# Editing a minibinder against aspartate 1-decarboxylase

The target is aspartate 1-decarboxylase from an Acidobacteriota bacterium, possibly one domain of it: MRTLLHAVIENATVTHVGGSLALRVDAFVLRAAEILPFERVEVVNLTTGEHVQAWVEPAAEGSGEIRIHGGARMGDAIAILAFVHLHEGQTLEHRARFVKLDAENRVTSAT

The starting binder has 82 residues: DLLREQFEALDEILRLAAKWYGVSVDLSVEKYIEAYRSASSEEEAVRRIVELVSFTGYILRENLRFIVEQVIRYFVEQERSQ

Co-folded model of the target and the binder:
């Protein structure tokens, strides 16, 4: 069993702080990254270097919402990383998914 | 009381998860409170609550444990800041 990177949302802009214990992410962005609601993710604050862990919840599709409980301020850039646990036989064909967002948190690339 | 309000928040999170995955689960704030009060440690409380609300096959147990731990930790930190 190995832990591998599943997906990265590379440059999300924080739109709200507080009001939820979860990391709330526009549902279209979660779908593009193939991250399931209620999964644990690592959040890296690209503005400050701070790292926090959170679980994700879906926000309204198309809203551009990126809401975090703490570890960032409104307007901070964050990366959101999801991981998977795979048996050794599965790891040879595994590819991580990378999603890029514009300043309004719209998907510009999903590879 | 404060404890009930905190576990009502957990219950709402778990009900959202059940709705999202289209599963029927028997959830109860009273059960969370009883599990928490009867446990000898925070870790035991989390384990008991996770056993009560298992989404086997839909949410990995470790992700469910993480959610419960974070909600409970938030309550403890909030209580200490008063």
């Amino acid at each position: 069993m190995r832990t591998l990177l599943h997906a990265v949302i590379e440059n999300a802009t924080v739109t709200h702080v507080g009001g939820s214990l979860a990391l709330r992410v526009d549902a279209f962005v979660l779908r593009a990254a193939e991250i399931l609601p209620f999964e644990r993710v690592e959040v890296v604050n690209l503005t400050t270097g701070e790292h926090v862990q959170a679980w994700v919840e879906p926000a309204a599709e198309g809203s551009g919402e990126i809401r975090i409980h703490g570890g960032a301020r409104m307007g901070d850039a964050i990366a959101i990383l999801a991981f998977v646990h795979l048996h050794e036989g599965q790891t040879l064909e595994h590819r991580a998914r990378f999603v890029k967002l514009d300043a309004e948190n719209r998907v510009t690339s999903a590879t | 009381d404060l404890l009930r309000e905190q576990f009502e928040a957990l219950d709402e999170i778990l009900r959202l998860a059940a709705k999202w995955y289209g599963v029927s689960v028997d959830l109860s704030v009273e059960k969370y409170i009883e599990a928490y009060r009867s446990a000898s440690s925070e870790e035991e409380a989390v384990r008991r609550i996770v056993e009560l609300v298992s989404f086997t096959g839909y949410i990995l147990r470790e992700n469910l444990r993480f959610i419960v731990e974070q909600v409970i930790r938030y309550f403890v930190e909030q209580e200490r800041s008063q």

The site spans target strand residues including Phe38, Arg40, Gln53, Trp55 and Glu57, loop residues such as Leu21, Pro37 and His69, and a helical patch. The binder meets it mainly through helices 1 and 4. All structures and binding effects here are computed, not measured.

## Round 1: Tyr21→Ile, Glu62→Pro, Tyr74→His

With these three edits, the binder's predicted hold on the target loosens. Binder position 21 loses its hydrogen bond to the target's Pro37 backbone, and position 62 loses one to target His85. The smaller His74 keeps target Leu21 but not His69. Any of these losses could contribute.

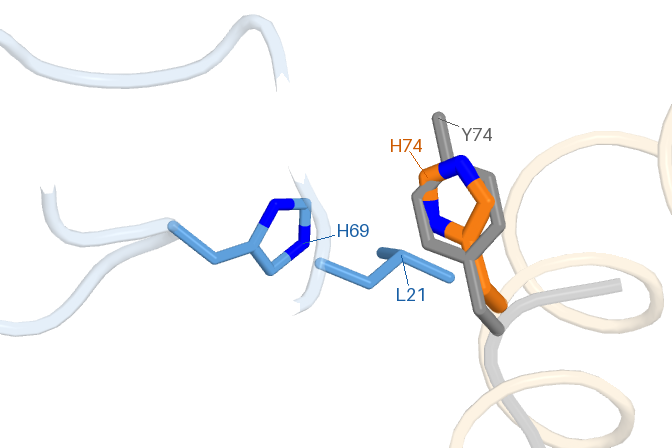
Tyr74→His near target Leu21 and His69, with the old side chain gray, the new one orange and target residues blue. Throughout, dashed lines are the polar contacts of just the one model drawn; a bond that most other predictions lack is treated as absent in the text.

## Round 2: Ala17→Thr, Phe66→Val, Ile67→Phe

Carrying these edits, the modelled complex appears far less stable than the running best, and no reliable pose emerges. Originally, binder Ala17 and Ile67 touch target Phe38, while Phe66 covers target Arg40, Gln53, Ala54 and Trp55. The edits may crowd the first patch and uncover the second.

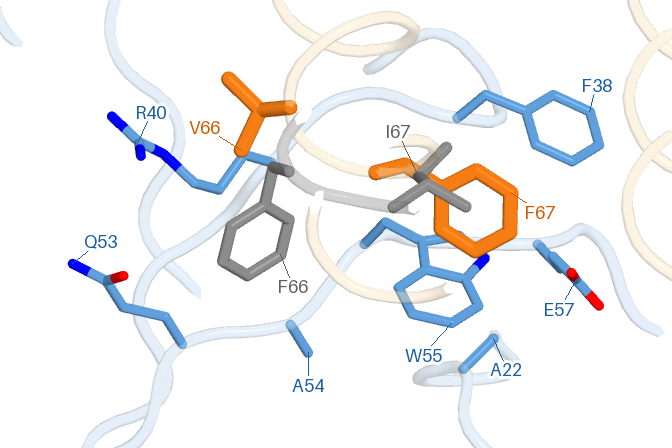
Ile67→Phe and Phe66→Val, laid onto the earlier pose, near target Phe38, Arg40 and Trp55.

## Round 3: Trp20→Tyr, Ile59→Thr, Tyr74→Phe

Scoring this trio suggests poorer predicted binding. Binder position 20 keeps target Pro37 but trades Pro58 for Phe38, while the shorter, polar Thr59 loses its loop contact with target Phe38. Binder Phe74 retains both of tyrosine's partners, making the other edits likelier causes.

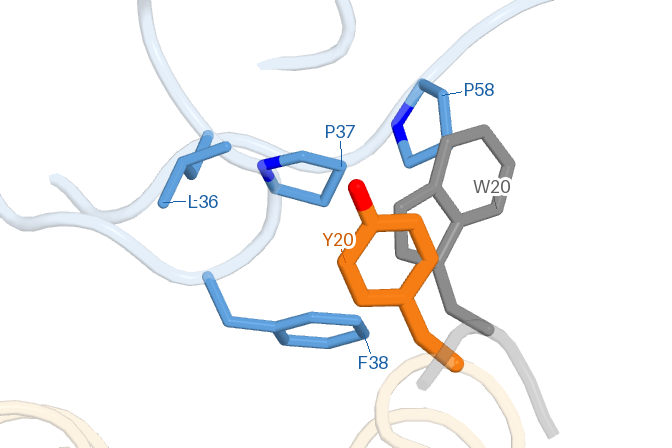
Trp20→Tyr beside target Leu36, Pro37, Phe38 and Pro58.

## Round 4: Tyr21→Ala, Gln70→Ser, Val71→Pro

With these substitutions, the computed hold loosens sharply, leaving the binder's placement uncertain. The replaced residues contacted target Pro37, Trp55 and Leu21, respectively. Alanine and serine have less reach, and proline may distort helix 4.

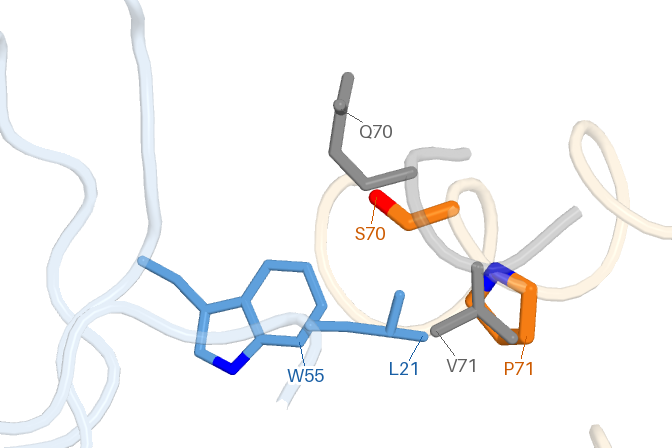
Gln70→Ser and Val71→Pro near target Leu21 and Trp55.

## Round 5: Phe66→Gln

Carrying Phe66→Gln, the predicted complex appears much less stable than the running best. This edit alone leaves no dependable pose. The binder's ring probably supplies a flat, nonpolar cover for target Arg40 and Gln53 through Trp55 that a flexible amide cannot.

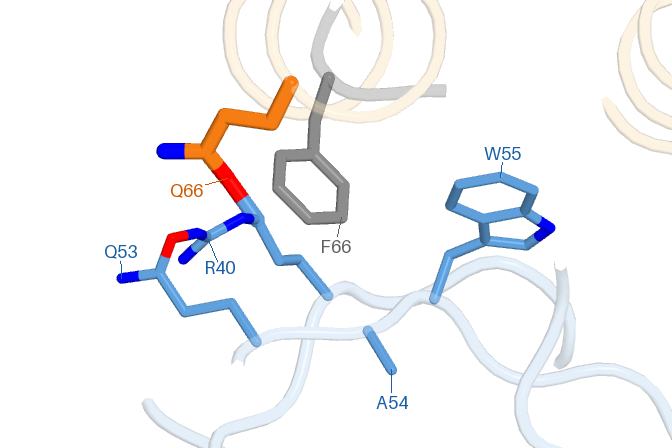
Phe66→Gln with target Arg40, Gln53, Ala54 and Trp55.

## Round 6: Ile13→Leu, Asn63→Lys, Phe66→Asp

Scoring these edits predicts far poorer binding, with no settled arrangement. Binder Ile13 had touched target Trp55, and Asn63 target Glu39. Although Asp66 could in principle pair with target Arg40, losing the ring may be enough to explain the decline.

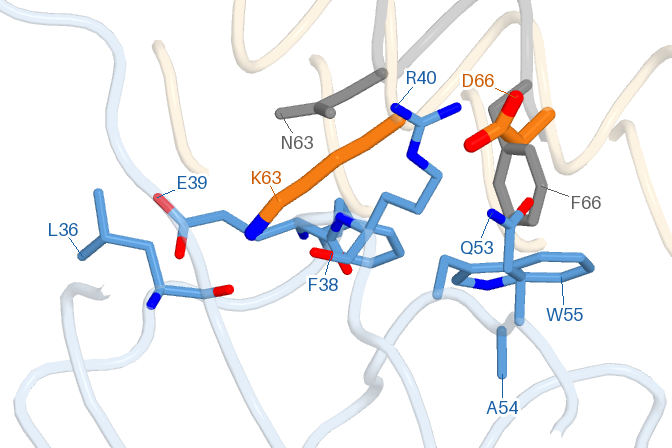
Asn63→Lys and Phe66→Asp, laid onto the earlier pose, near target Glu39, Arg40 and Trp55.

## Round 7: Ile13→Thr

With Ile13→Thr, the predicted hold tightens greatly. Isoleucine rested against target Trp55, whereas threonine touches both Trp55 and Phe38. It keeps a branched shape but is smaller and carries a hydroxyl, which may suit an aromatic patch bordered by target Glu57. This becomes the running best.

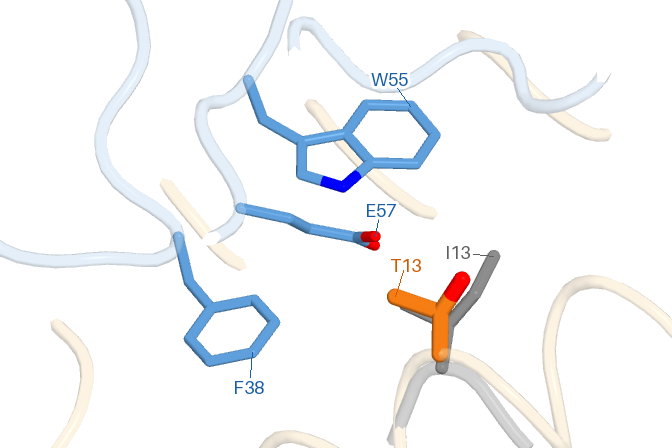
Ile13→Thr among target Phe38, Trp55 and Glu57.

## Round 8: Lys19→Glu

Carrying Lys19→Glu, the modelled complex appears about as stable as the running best. Neither side chain makes lasting contact with the target, which probably explains why reversing this helix 1 charge matters little. The edit is not kept.

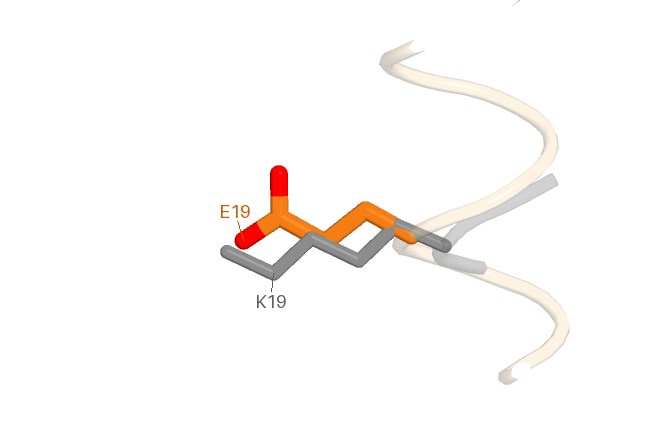
Lys19→Glu, with no target residue close enough to draw.

## Round 9: Thr13→Phe, Leu16→Glu, Arg61→Asn

Scoring this set suggests much poorer predicted binding, without a trustworthy pose. Binder Phe13 may crowd target Phe38 and Trp55. Glu16 puts a negative charge where leucine touched target Phe38 and Glu57, inviting repulsion. Binder Arg61 had no steady target partner.

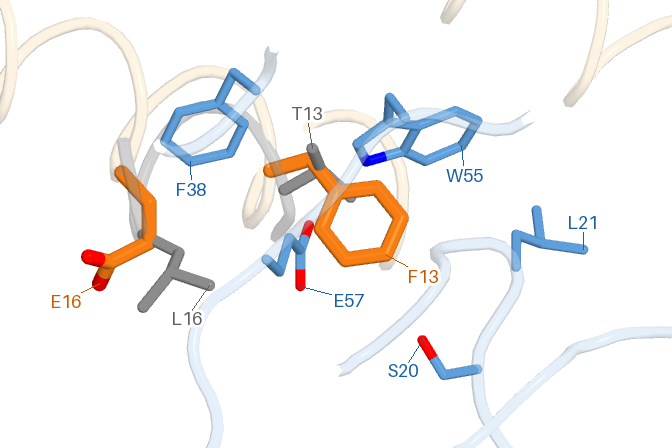
Thr13→Phe and Leu16→Glu near target Phe38, Trp55 and Glu57.

## Round 10: Phe66→Ile

With Phe66→Ile, the computed hold loosens greatly and the pose becomes uncertain. Isoleucine is nonpolar too, so hydrophobicity alone seems insufficient. The target surface between Arg40 and Trp55 apparently favors a ring's breadth.

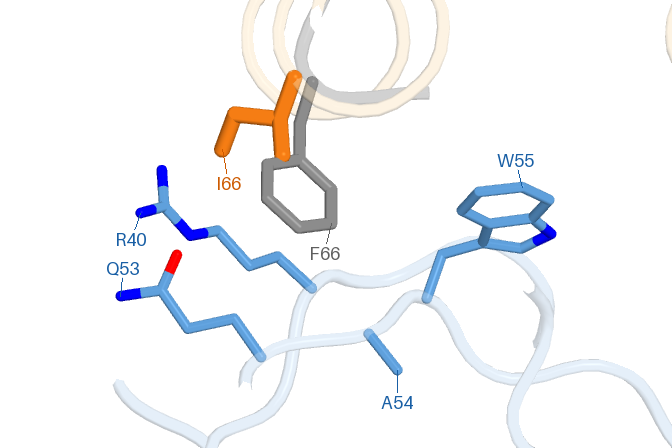
Phe66→Ile, laid onto the earlier pose, against target Arg40, Gln53, Ala54 and Trp55.

## Round 11: Glu62→Ser, Ile67→Ala, Gln70→Arg

Carrying these helix 4 edits, the predicted complex appears more stable than the running best. Binder Arg70 keeps target Trp55 and adds a hydrogen bond to the Gln53 backbone, plausibly through its longer reach. Ala67 still touches target Phe38 and Trp55, and binder position 62 has no steady partner before or after. Helix 1 contacts shift, and binder Tyr21 loses its hydrogen bond. No edit is isolated, and all three carry forward.

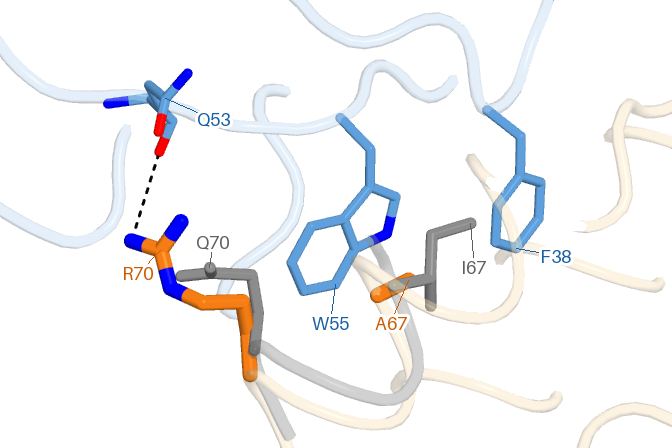
Ile67→Ala and Gln70→Arg with target Phe38, Gln53 and Trp55.

## Round 12: Trp20→Tyr, Ser62→Glu, Val76→Arg

Scoring these edits predicts far poorer binding. In the running best, binder Trp20 spans target Ala27, Leu30, Arg31, Leu36, Pro37 and Pro58. Tyrosine's single ring keeps only Leu36 and Pro37, the likeliest cause. Binder Glu62 merely grazes target Arg40, and position 76 stays out of contact.

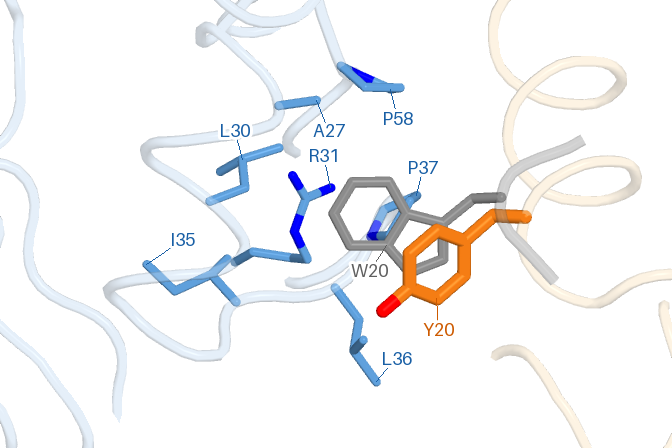
Trp20→Tyr among target Ala27, Leu30, Arg31, Leu36, Pro37 and Pro58.

## Round 13: Tyr74→Met

With Tyr74→Met, the modelled hold loosens. Methionine keeps target Leu21 but loses His69, as histidine did earlier, and binder Ala17 slips off target Phe38. A six-membered ring may best bridge the two loop residues.

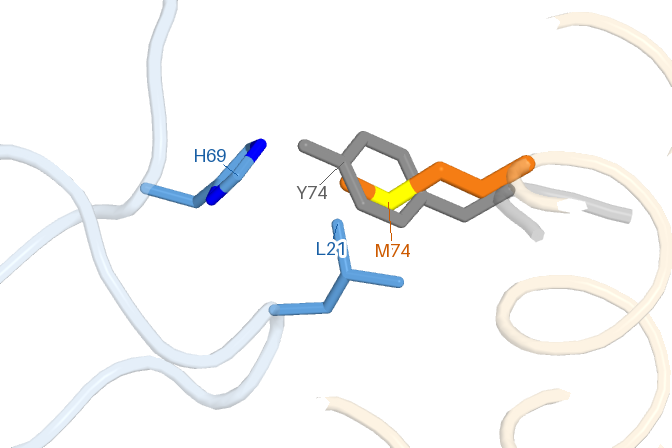
Tyr74→Met beside target Leu21 and His69.

## Round 14: Trp20→Asn, Asn63→Lys, Phe66→Met

Carrying this trio, the computed complex appears far less stable than the running best and has no convincing pose. The binder gives up its broad rings at 20 and 66, along with an asparagine that touched target Phe38. Losing either ring could plausibly account for the result.

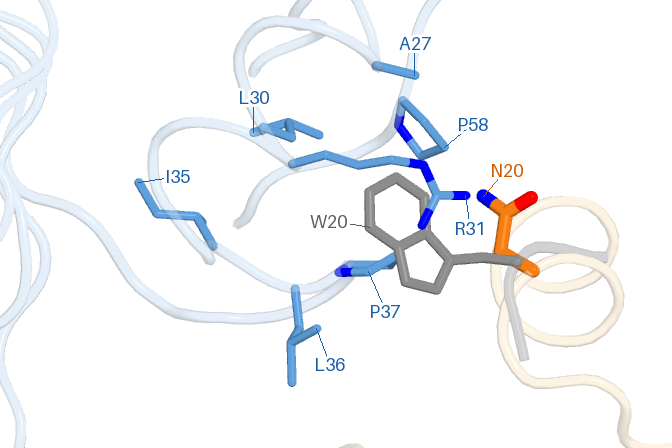
Trp20→Asn, laid onto the earlier pose, near target Leu30, Arg31, Pro37 and Pro58.

## Round 15: Leu10→Met, Leu16→Ala, Ala17→Leu

Scoring these helix 1 edits suggests much poorer predicted binding. Binder Ala16 no longer reaches target Glu57 and Pro58. Met10 and Leu17 keep their positions' partners, but binder Trp20 loses target Ala27 and Leu30, perhaps because added bulk shifts the helix. New hydrogen bonds from binder Gln6 to the target backbone do not compensate.

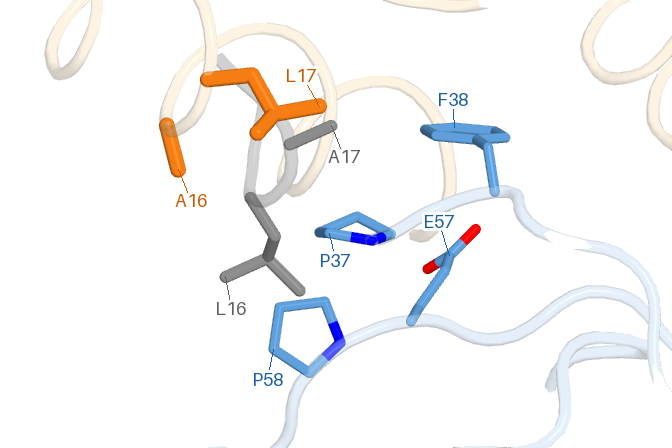
Ala17→Leu and Leu16→Ala near target Pro37, Phe38, Glu57 and Pro58.

## Round 16: Gln6→Thr, Arg37→Glu, Thr56→Glu

With these edits, the predicted hold tightens. Binder Gln6 only brushed target Leu21, and none of the new residues, in helix 1, helix 2 and a loop, steadily touches the target. Elsewhere, binder Thr13 gains packing and a hydrogen bond with target Trp55 while some other helix 1 contacts fade. The edited residues' own contacts do not explain the gain. All three carry forward.

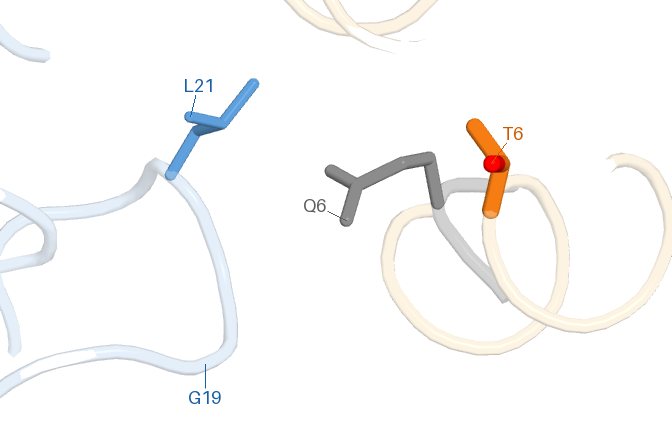
Gln6→Thr near target Gly19 and Leu21.

## Round 17: Tyr21→Asp

Carrying Tyr21→Asp, the modelled complex appears far less stable than the running best. Tyrosine lay against target Pro37 and hydrogen-bonded to its backbone. Aspartate does neither, probably because it is short and lacks a donor. Binder Thr13 also loses target Trp55.

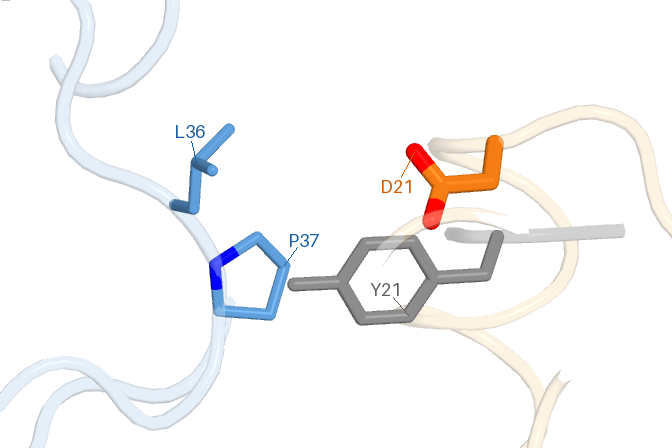
Tyr21→Asp beside target Leu36 and Pro37.

## What this target wants

The overall best comes from round 16 and is predicted to bind far better than the start. It carries Gln6→Thr, Ile13→Thr, Arg37→Glu, Thr56→Glu, Glu62→Ser, Ile67→Ala and Gln70→Arg: DLLRETFEALDETLRLAAKWYGVSVDLSVEKYIEAYESASSEEEAVRRIVELVSFEGYILRSNLRFAVERVIRYFVEQERSQ

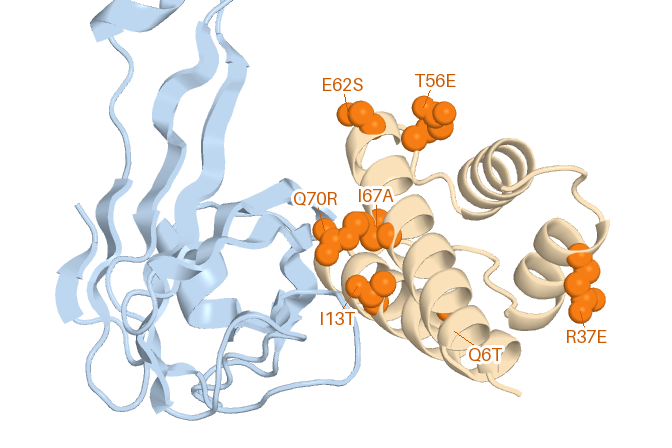
The final complex, with the target pale blue, the binder pale orange and side chains changed from the start as orange spheres.

The predictions favor four binder aromatics: Phe66 over the target's strands, Trp20 between its helical patch and Pro58, Tyr21 at its Pro37, and Tyr74 across its Leu21 and His69. Single edits support all but Trp20.

Around target Phe38 and Trp55, they favor small binder residues, most clearly Thr13, which finally hydrogen-bonds to target Trp55 and Glu57. Grouped edits give weaker support for binder Ala17 and Ala67, for Leu16 against target Pro58, and for Arg70 reaching the target's Gln53 backbone.

The predictions disfavor shrinking the binder's aromatics or replacing their rings. More tentatively, they argue against bulk at binder positions 13, 17 and 67, negative charge at 16, and proline in helix 4.